The target was a BTB/POZ domain-containing protein from Eurotiomycetidae: MVRFMYEADYDGSGSNRGRISPMLFNARVYEVAEKYSILHLKERAKTKFKDAVRTCWDMDDFSPAIKEVYTNTPSIDRGLRDIISQTAFQNIESLLRKDDFQSVLVEYPGFSADVVRLQANSSHPPPANPQRTRCNNCGYNIY

The starting design was a 63-residue minibinder: MNFKEFLKILKTADDEELIELIIEFIEELAAKIKKSKISKKEKEELEKAIEMIWDFAMEILNN

Computed backbone of the complex, before any changes:
Amino acid sequence: MVRFMYEADYDGSGSNRGRISPMLFNARVYEVAEKYSILHLKERAKTKFKDAVRTCWDMDDFSPAIKEVYTNTPSIDRGLRDIISQTAFQNIESLLRKDDFQSVLVEYPGFSADVVRLQANSSHPPPANPQRTRCNNCGYNIY
Amino acid sequence: MNFKEFLKILKTADDEELIELIIEFIEELAAKIKKSKISKKEKEELEKAIEMIWDFAMEILNN
Repeated sequence: MVRFMYEADYDGSGSNRGRISPMLFNARVYEVAEKYSILHLKERAKTKFKDAVRTCWDMDDFSPAIKEVYTNTPSIDRGLRDIISQTAFQNIESLLRKDDFQSVLVEYPGFSADVVRLQANSSHPPPANPQRTRCNNCGYNIY
Repeated sequence: MNFKEFLKILKTADDEELIELIIEFIEELAAKIKKSKISKKEKEELEKAIEMIWDFAMEILNN
């Protein structure tokens, strides 16, 4: 069974959410709030963005959201960038299987640098109770 | 953009056009908050208007 056949009606399931994305919308409101220094609006948009990313990072909206944030917020503004990069880092194995995500890693070096910094700072990202690490002090790690 | 123009666009725009116009309207309200010498009460009213149109947009997006 070819994948495109299985996904032929994807617009019906994704169009109510994926076509007009809460991620993208709340990122845009965050950007407006920053532009006009409306701090409580900026914080509320950040919260709504975080909620949307938490629930929808595996959807088609995530790569466009990365592009939006890394194009339209400066690198010193960590609000949305930290949410996106931490979410991508936590789910990197799944996301790397997606062609659109791989393209974003190439095209948006600020995003890629943020993910790499998270790997380096976490040097041993704890696999949440998987058997990948048998002994933290014995050198039995196969990673 | 004035309110009559906004209503006309609501009747004819597709959802992407509508969301962009809502963002532009929010930006116009935010600009008024920033640039005007307005009372604290007026600022709060403009911020409340932003919240209302934001909630409206989220209802559109979640349908």

The site was a largely helical surface where the target's F25, V29 and L41 formed a hydrophobic patch. Around it lay the target's I20, N26, Y36 and H40, and the basic R28, K35, R44 and K48. The binder covered the site with its second and third helices.

All structures and binding effects described here were computed, not measured. Each step made substitutions in the best binder so far, called the reference, and these were carried forward only if they improved on it.

## Step 1: K34->L

K34, in binder helix 2, lay against target Y36. Per the model, K34->L probably impaired recognition of the target severely. Leucine still touched Y36, so the contacts did not explain the loss.

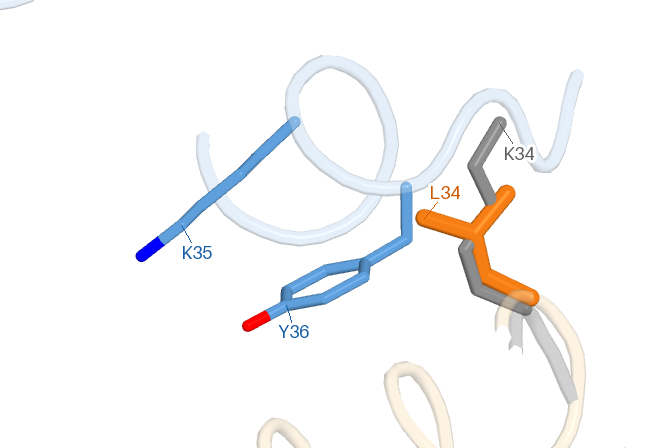
K34->L near target K35 and Y36, with the old binder overlaid on the new pose, the old side chain gray, the new one orange and target residues blue. The close-ups each come from a single predicted structure, whose polar contacts are dashed; the text counts only contacts that most of the models share.

## Step 2: E47->Y

E47, in binder helix 3, rested against target H40. With E47->Y swapped in, predicted binding ended up far weaker. The variant could not be placed reliably on the target; perhaps a bulky ring fitted this edge of the site poorly.

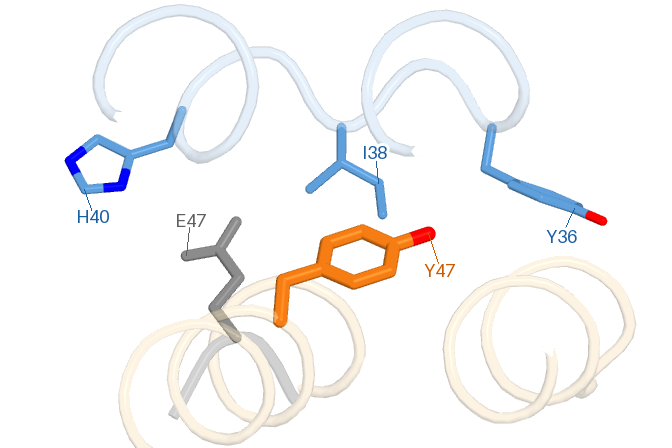
E47->Y near target Y36, I38 and H40.

## Step 3: E51->T and A57->E

In binder helix 3, E51 formed a salt bridge with target R44, and A57 touched target F25. Evaluated together, E51->T and A57->E gave much weaker computed binding than the reference. No dependable pose emerged. Either removing the salt bridge or putting a charge beside F25 could have been responsible.

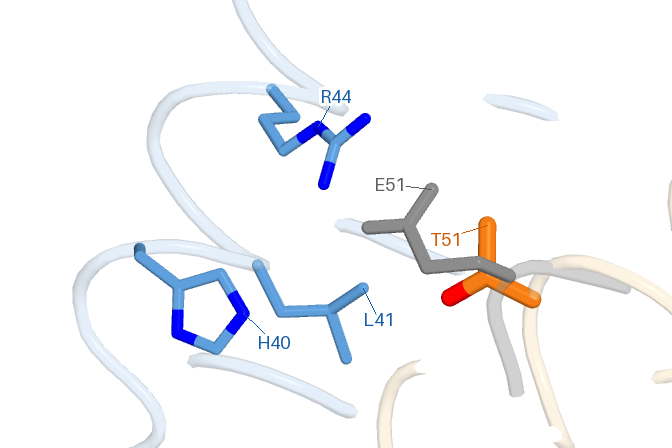
E51->T overlaid on the earlier design's pose, near target H40, L41 and R44.

## Step 4: M58->L and L61->Y

Late in binder helix 3, M58 touched target F25, while L61 met target I20, P22 and F25. According to the model, M58->L with L61->Y probably impaired recognition. Leucine 58 kept its contact, but the tyrosine lay against target R19 and I20, leaving P22 and F25. That lost packing may have mattered, although neither substitution was tested alone.

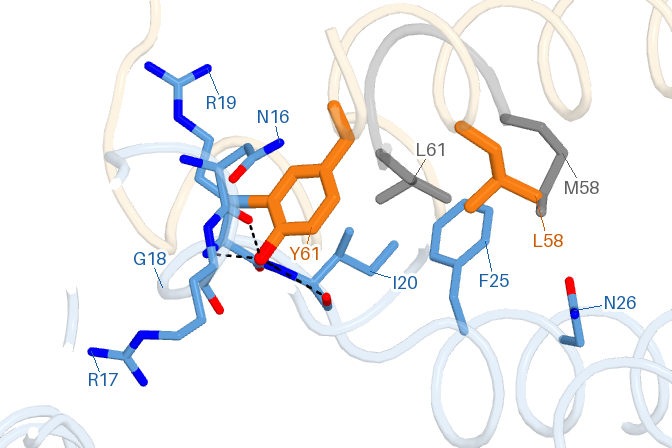
L61->Y and M58->L with the target's N16 to I20 stretch, F25 and N26.

## Step 5: E20->D and E27->R

In binder helix 2, E20 paired with target R28. Binder E27 paired with target K35, packed against V32 and Y36, and hydrogen-bonded to Y36. Swapping in E20->D and E27->R left a far weaker predicted binder, with no trustworthy pose. Repulsion between the new arginine and target K35 was a plausible cause, though the shorter aspartate may have contributed.

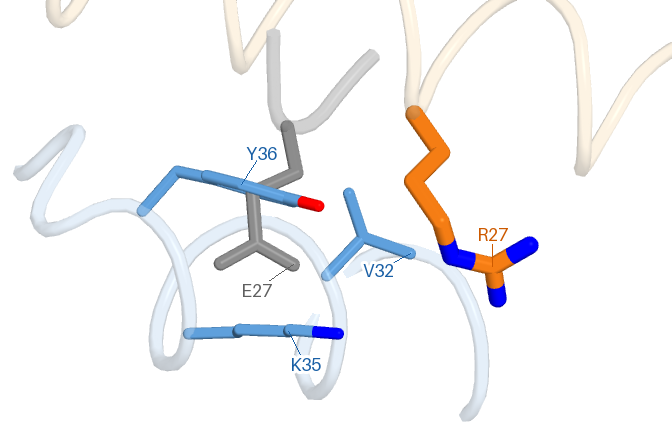
E27->R near target V32, K35 and Y36.

## Step 6: I23->R

I23, in binder helix 2, packed against target F25 and R28. On evaluation, the I23->R variant was predicted to bind far more weakly than the reference. Its position on the target was uncertain. Arginine probably spoiled hydrophobic packing while bringing a positive charge close to R28.

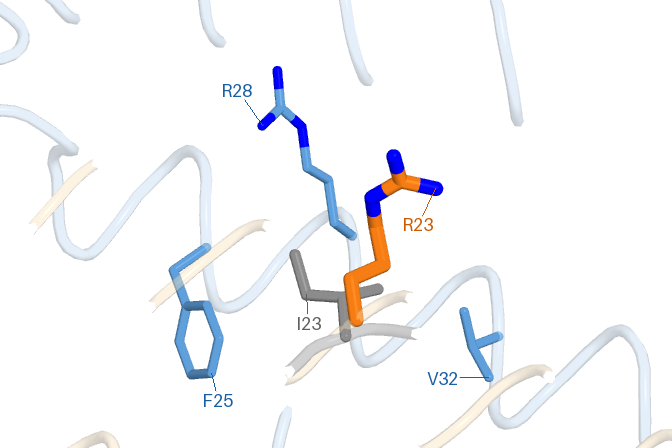
I23->R near target F25, R28 and V32.

## Step 7: E47->Y and M58->F

Binder E47 and M58 touched target H40 and F25, respectively. Per the model, E47->Y with M58->F probably impaired recognition greatly, and no reliable complex was found. Since E47->Y had done the same alone, little could be learned about phenylalanine at 58.

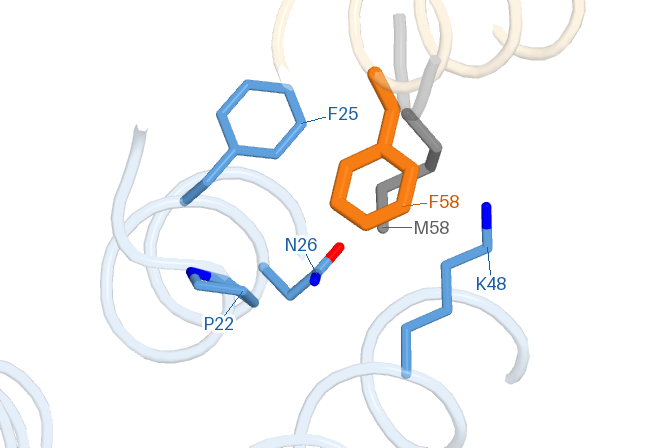
M58->F near target P22, F25, N26 and K48.

## Step 8: W54->F

W54, in binder helix 3, sat among target F25, V29, L41, R44, A45 and K48 and hydrogen-bonded to target N26. With W54->F in place, the design ended up a stronger predicted binder and became the reference.

Phenylalanine kept all that packing except A45 and touched N26 without a hydrogen bond. Elsewhere, binder E51 gained a hydrogen bond to target H40, and binder E16 and M58 reached target M5 and K48, respectively. The smaller ring may have filled the pocket while letting its neighbours settle more favorably.

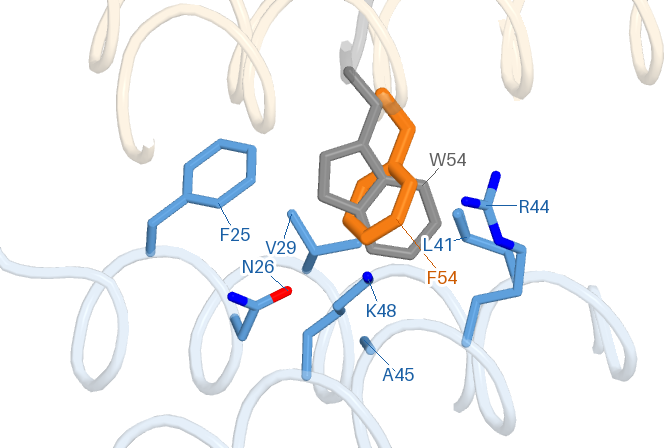
W54->F among target F25, N26, V29, L41, R44, A45 and K48.

## Step 9: E20->D and F54->L

Binder E20 paired with target R28, and the new F54 occupied the central pocket. Evaluated with E20->D and F54->L, the binder was expected to bind much more weakly than the reference. Aspartate preserved the salt bridge, whereas leucine kept only target F25, V29 and L41, losing N26, R44 and K48. An underfilled pocket was thus the likelier cause, though it was not isolated.

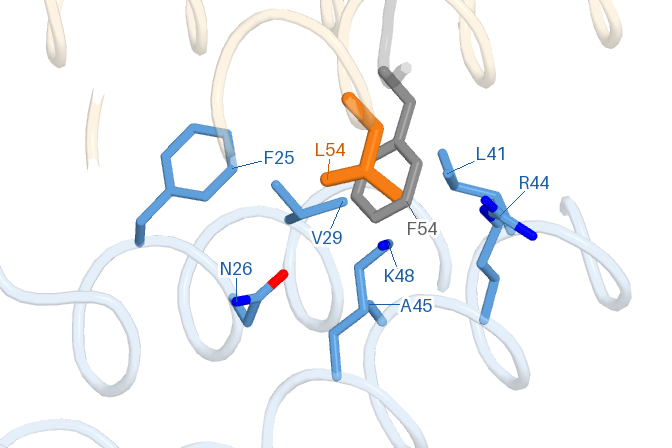
F54->L among target F25, N26, V29, L41, R44, A45 and K48.

## Step 10: E20->M and D55->R

In the reference, E20 formed a salt bridge with target R28, and D55, in helix 3, formed one with target R44. The model indicated that E20->M with D55->R probably impaired recognition severely. No convincing pose remained. The pair removed two acids from a basic site, and the arginine may also have repelled R44.

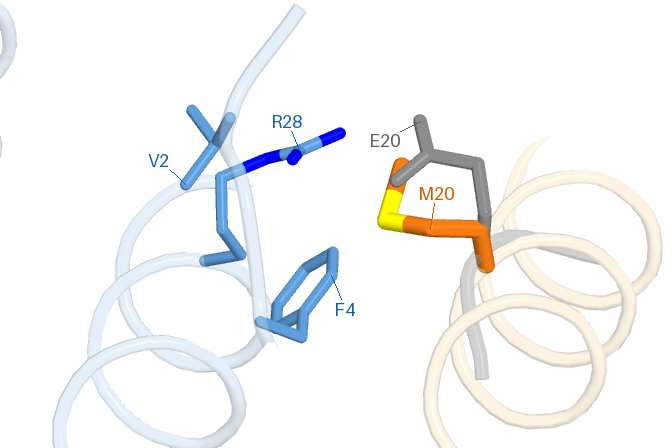
E20->M overlaid on the earlier design's pose, near target V2, F4 and R28.

## Step 11: I19->L and M58->Q

I19, in binder helix 2, touched target F4, I20 and F25, while binder M58 touched target F25 and K48. Swapping in I19->L and M58->Q produced a stronger predicted binder, and both joined W54->F in the reference.

Leucine retained target I20 and F25. Glutamine left F25, stayed against K48 and hydrogen-bonded to target N26, the former partner of binder W54. Satisfying that polar group may have helped, but the credit could not be divided between the substitutions.

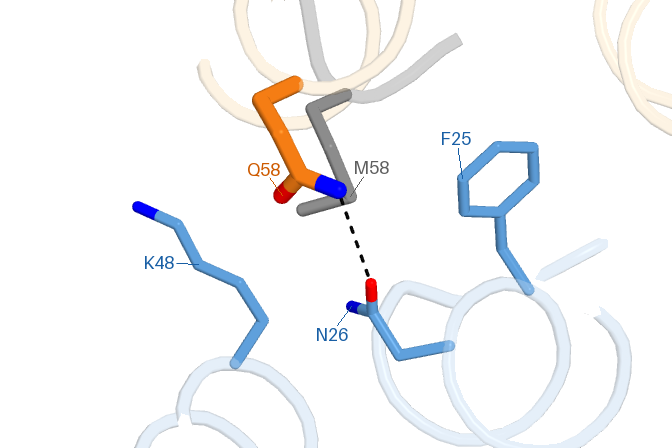
M58->Q near target F25, N26 and K48.

## Step 12: D15->R and A57->G

D15, at the start of binder helix 2, now had no persistent target contact, and binder A57 lay against target F25. Evaluated together, D15->R and A57->G gave stronger computed binding than the reference, and both were carried forward.

Arginine hydrogen-bonded to the backbone of target I20, despite the like charge of target R19 nearby, while glycine only grazed F25. Binder D14 gained a salt bridge with target R17, and binder E16 also bonded to the I20 backbone. A better grip on this loop may have explained the gain, though either substitution could have promoted it.

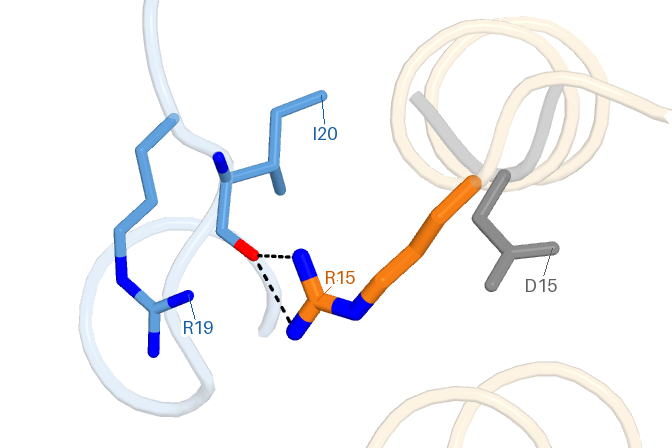
D15->R near target R19 and I20.

## Step 13: T12->V and E24->Q

Neither T12, in binder helix 1, nor E24, in helix 2, touched the target consistently. Per the model, T12->V with E24->Q probably left recognition intact, and the reference stood. The new residues made no lasting contact either. Binder D14 lost its salt bridge with target R17 at no evident cost.

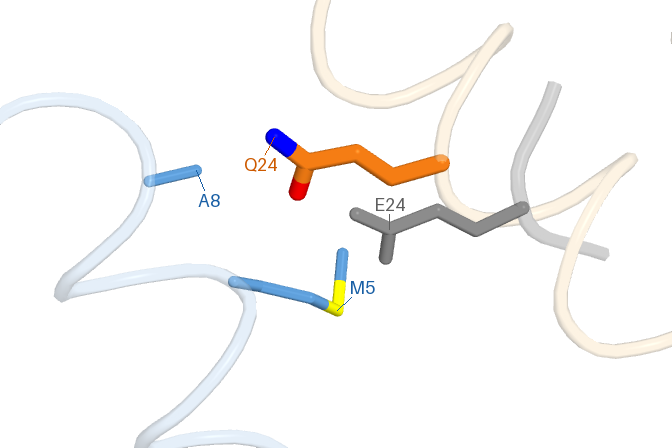
E24->Q with target M5 and A8.

## Step 14: E16->N and K37->G

E16, in binder helix 2, touched target R19 and I20 and bonded to the I20 backbone; K37, in a binder loop, had no regular target partner. With E16->N and K37->G swapped in, predicted binding ended up much like that of the reference. Asparagine kept those contacts and added a bond to the backbone of target G18, while glycine stayed unengaged. The binder's D14 salt bridge again disappeared. Holding the target loop apparently did not require a charge at 16.

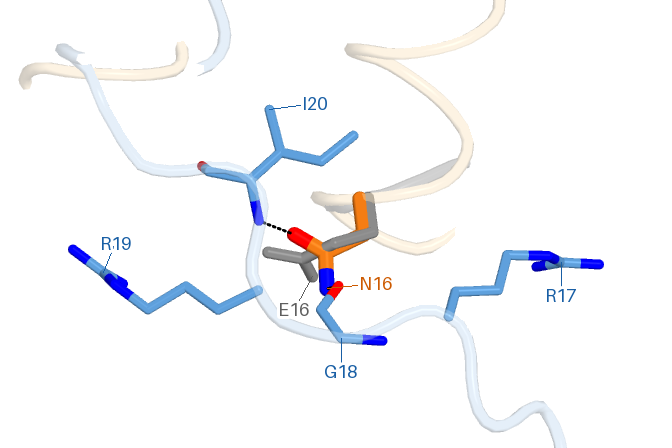
E16->N near target R17, G18, R19 and I20.

## Step 15: E20->I

Binder E20 still paired with target R28. Evaluated alone, E20->I gave about the same computed binding as the reference. The new isoleucine packed against the target's own I20, perhaps compensating for the lost salt bridge. This tolerance suggested, without proving, that the accompanying substitutions drove the losses in steps 5, 9 and 10.

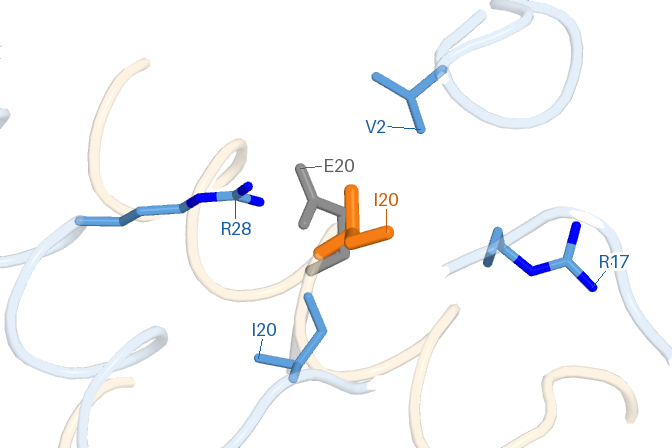
Binder E20->I with target V2, R17, I20 and R28.

## Step 16: I22->T and E44->K

I22, in binder helix 2, touched target F25, while E44, in helix 3, had no stable target contact. According to the model, I22->T with E44->K probably left recognition about the same. Threonine still reached F25 and lysine found no target partner, so a smaller branched residue seemed sufficient at 22.

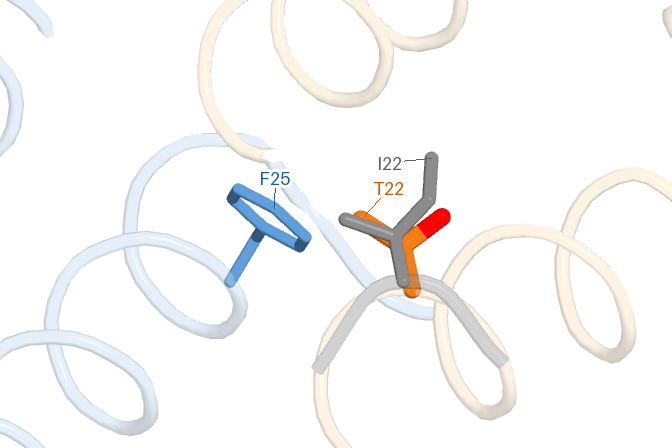
I22->T beside target F25.

## Step 17: G57->F

G57, in binder helix 3, made only glancing contact with target F25. Swapping in G57->F left a weaker predicted binder. The ring hardly touched F25 either, and the binder shifted. Its L10 and R15 made new hydrogen bonds to the target loop, but D14 lost target R17 and E16 lost target R19. There was probably too little room for a large side chain in the earlier pose.

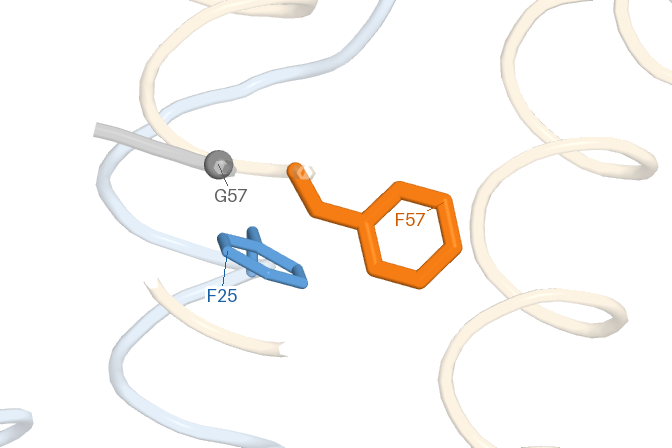
G57->F beside target F25.

## Step 18: E16->N and K41->R

Binder E16 contacted target R19 and I20, whereas K41, in binder helix 3, had no sustained target contact. Evaluated with E16->N and K41->R, the binder was predicted to bind about as strongly as the reference, which was retained. Asparagine touched R19 and bonded to the I20 backbone, and arginine remained unengaged. Binder D14 and I33 lost their contacts with target R17 and I38, suggesting that neither was essential.

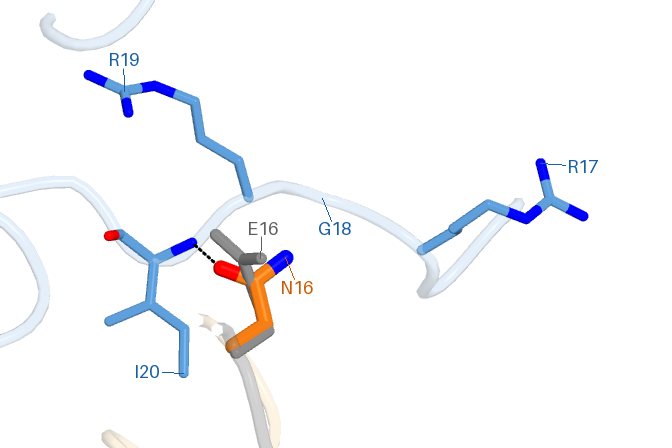
E16->N alongside target R17, G18, R19 and I20.

## The final design and what the target wanted

The best design overall came from step 12: MNFKEFLKILKTADREELLELIIEFIEELAAKIKKSKISKKEKEELEKAIEMIFDFGQEILNN

It carried D15->R, I19->L, W54->F, A57->G and M58->Q. Its interface was modelled with confidence, and it was predicted to bind far better than the starting design.

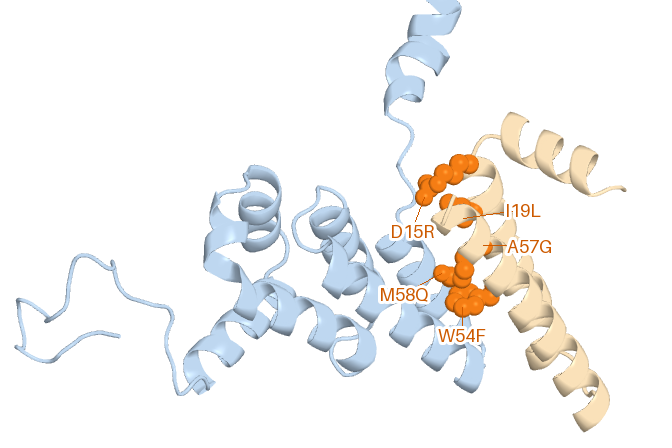
The final complex, with the target pale blue, the binder pale orange and side chains that differ from the start as orange spheres.

The predictions favored a hydrophobic centre, with binder L19, I23, F54 and L61 gathered around target F25. The clearest preference was at 54, where phenylalanine outperformed tryptophan and a variant with leucine fared badly. Binder position 57 was best kept small, while 22 tolerated threonine.

Around that centre, the favored designs kept acids at binder positions 27, 51 and 55, facing target K35 and R44. They also offered glutamine at 58 to target N26, and hydrogen bonds from 15 and 16 to the backbone of target I20. These preferences rested on paired substitutions and were therefore less certain. The acid at binder position 20 could give way to isoleucine.

The predictions argued against arginine at binder position 23, leucine in place of lysine at 34, tyrosine in place of glutamate at 47 and phenylalanine at 57. More tentatively, they disfavored tyrosine at 61 and positive charges at 27 or 55, opposite the target's basic rim.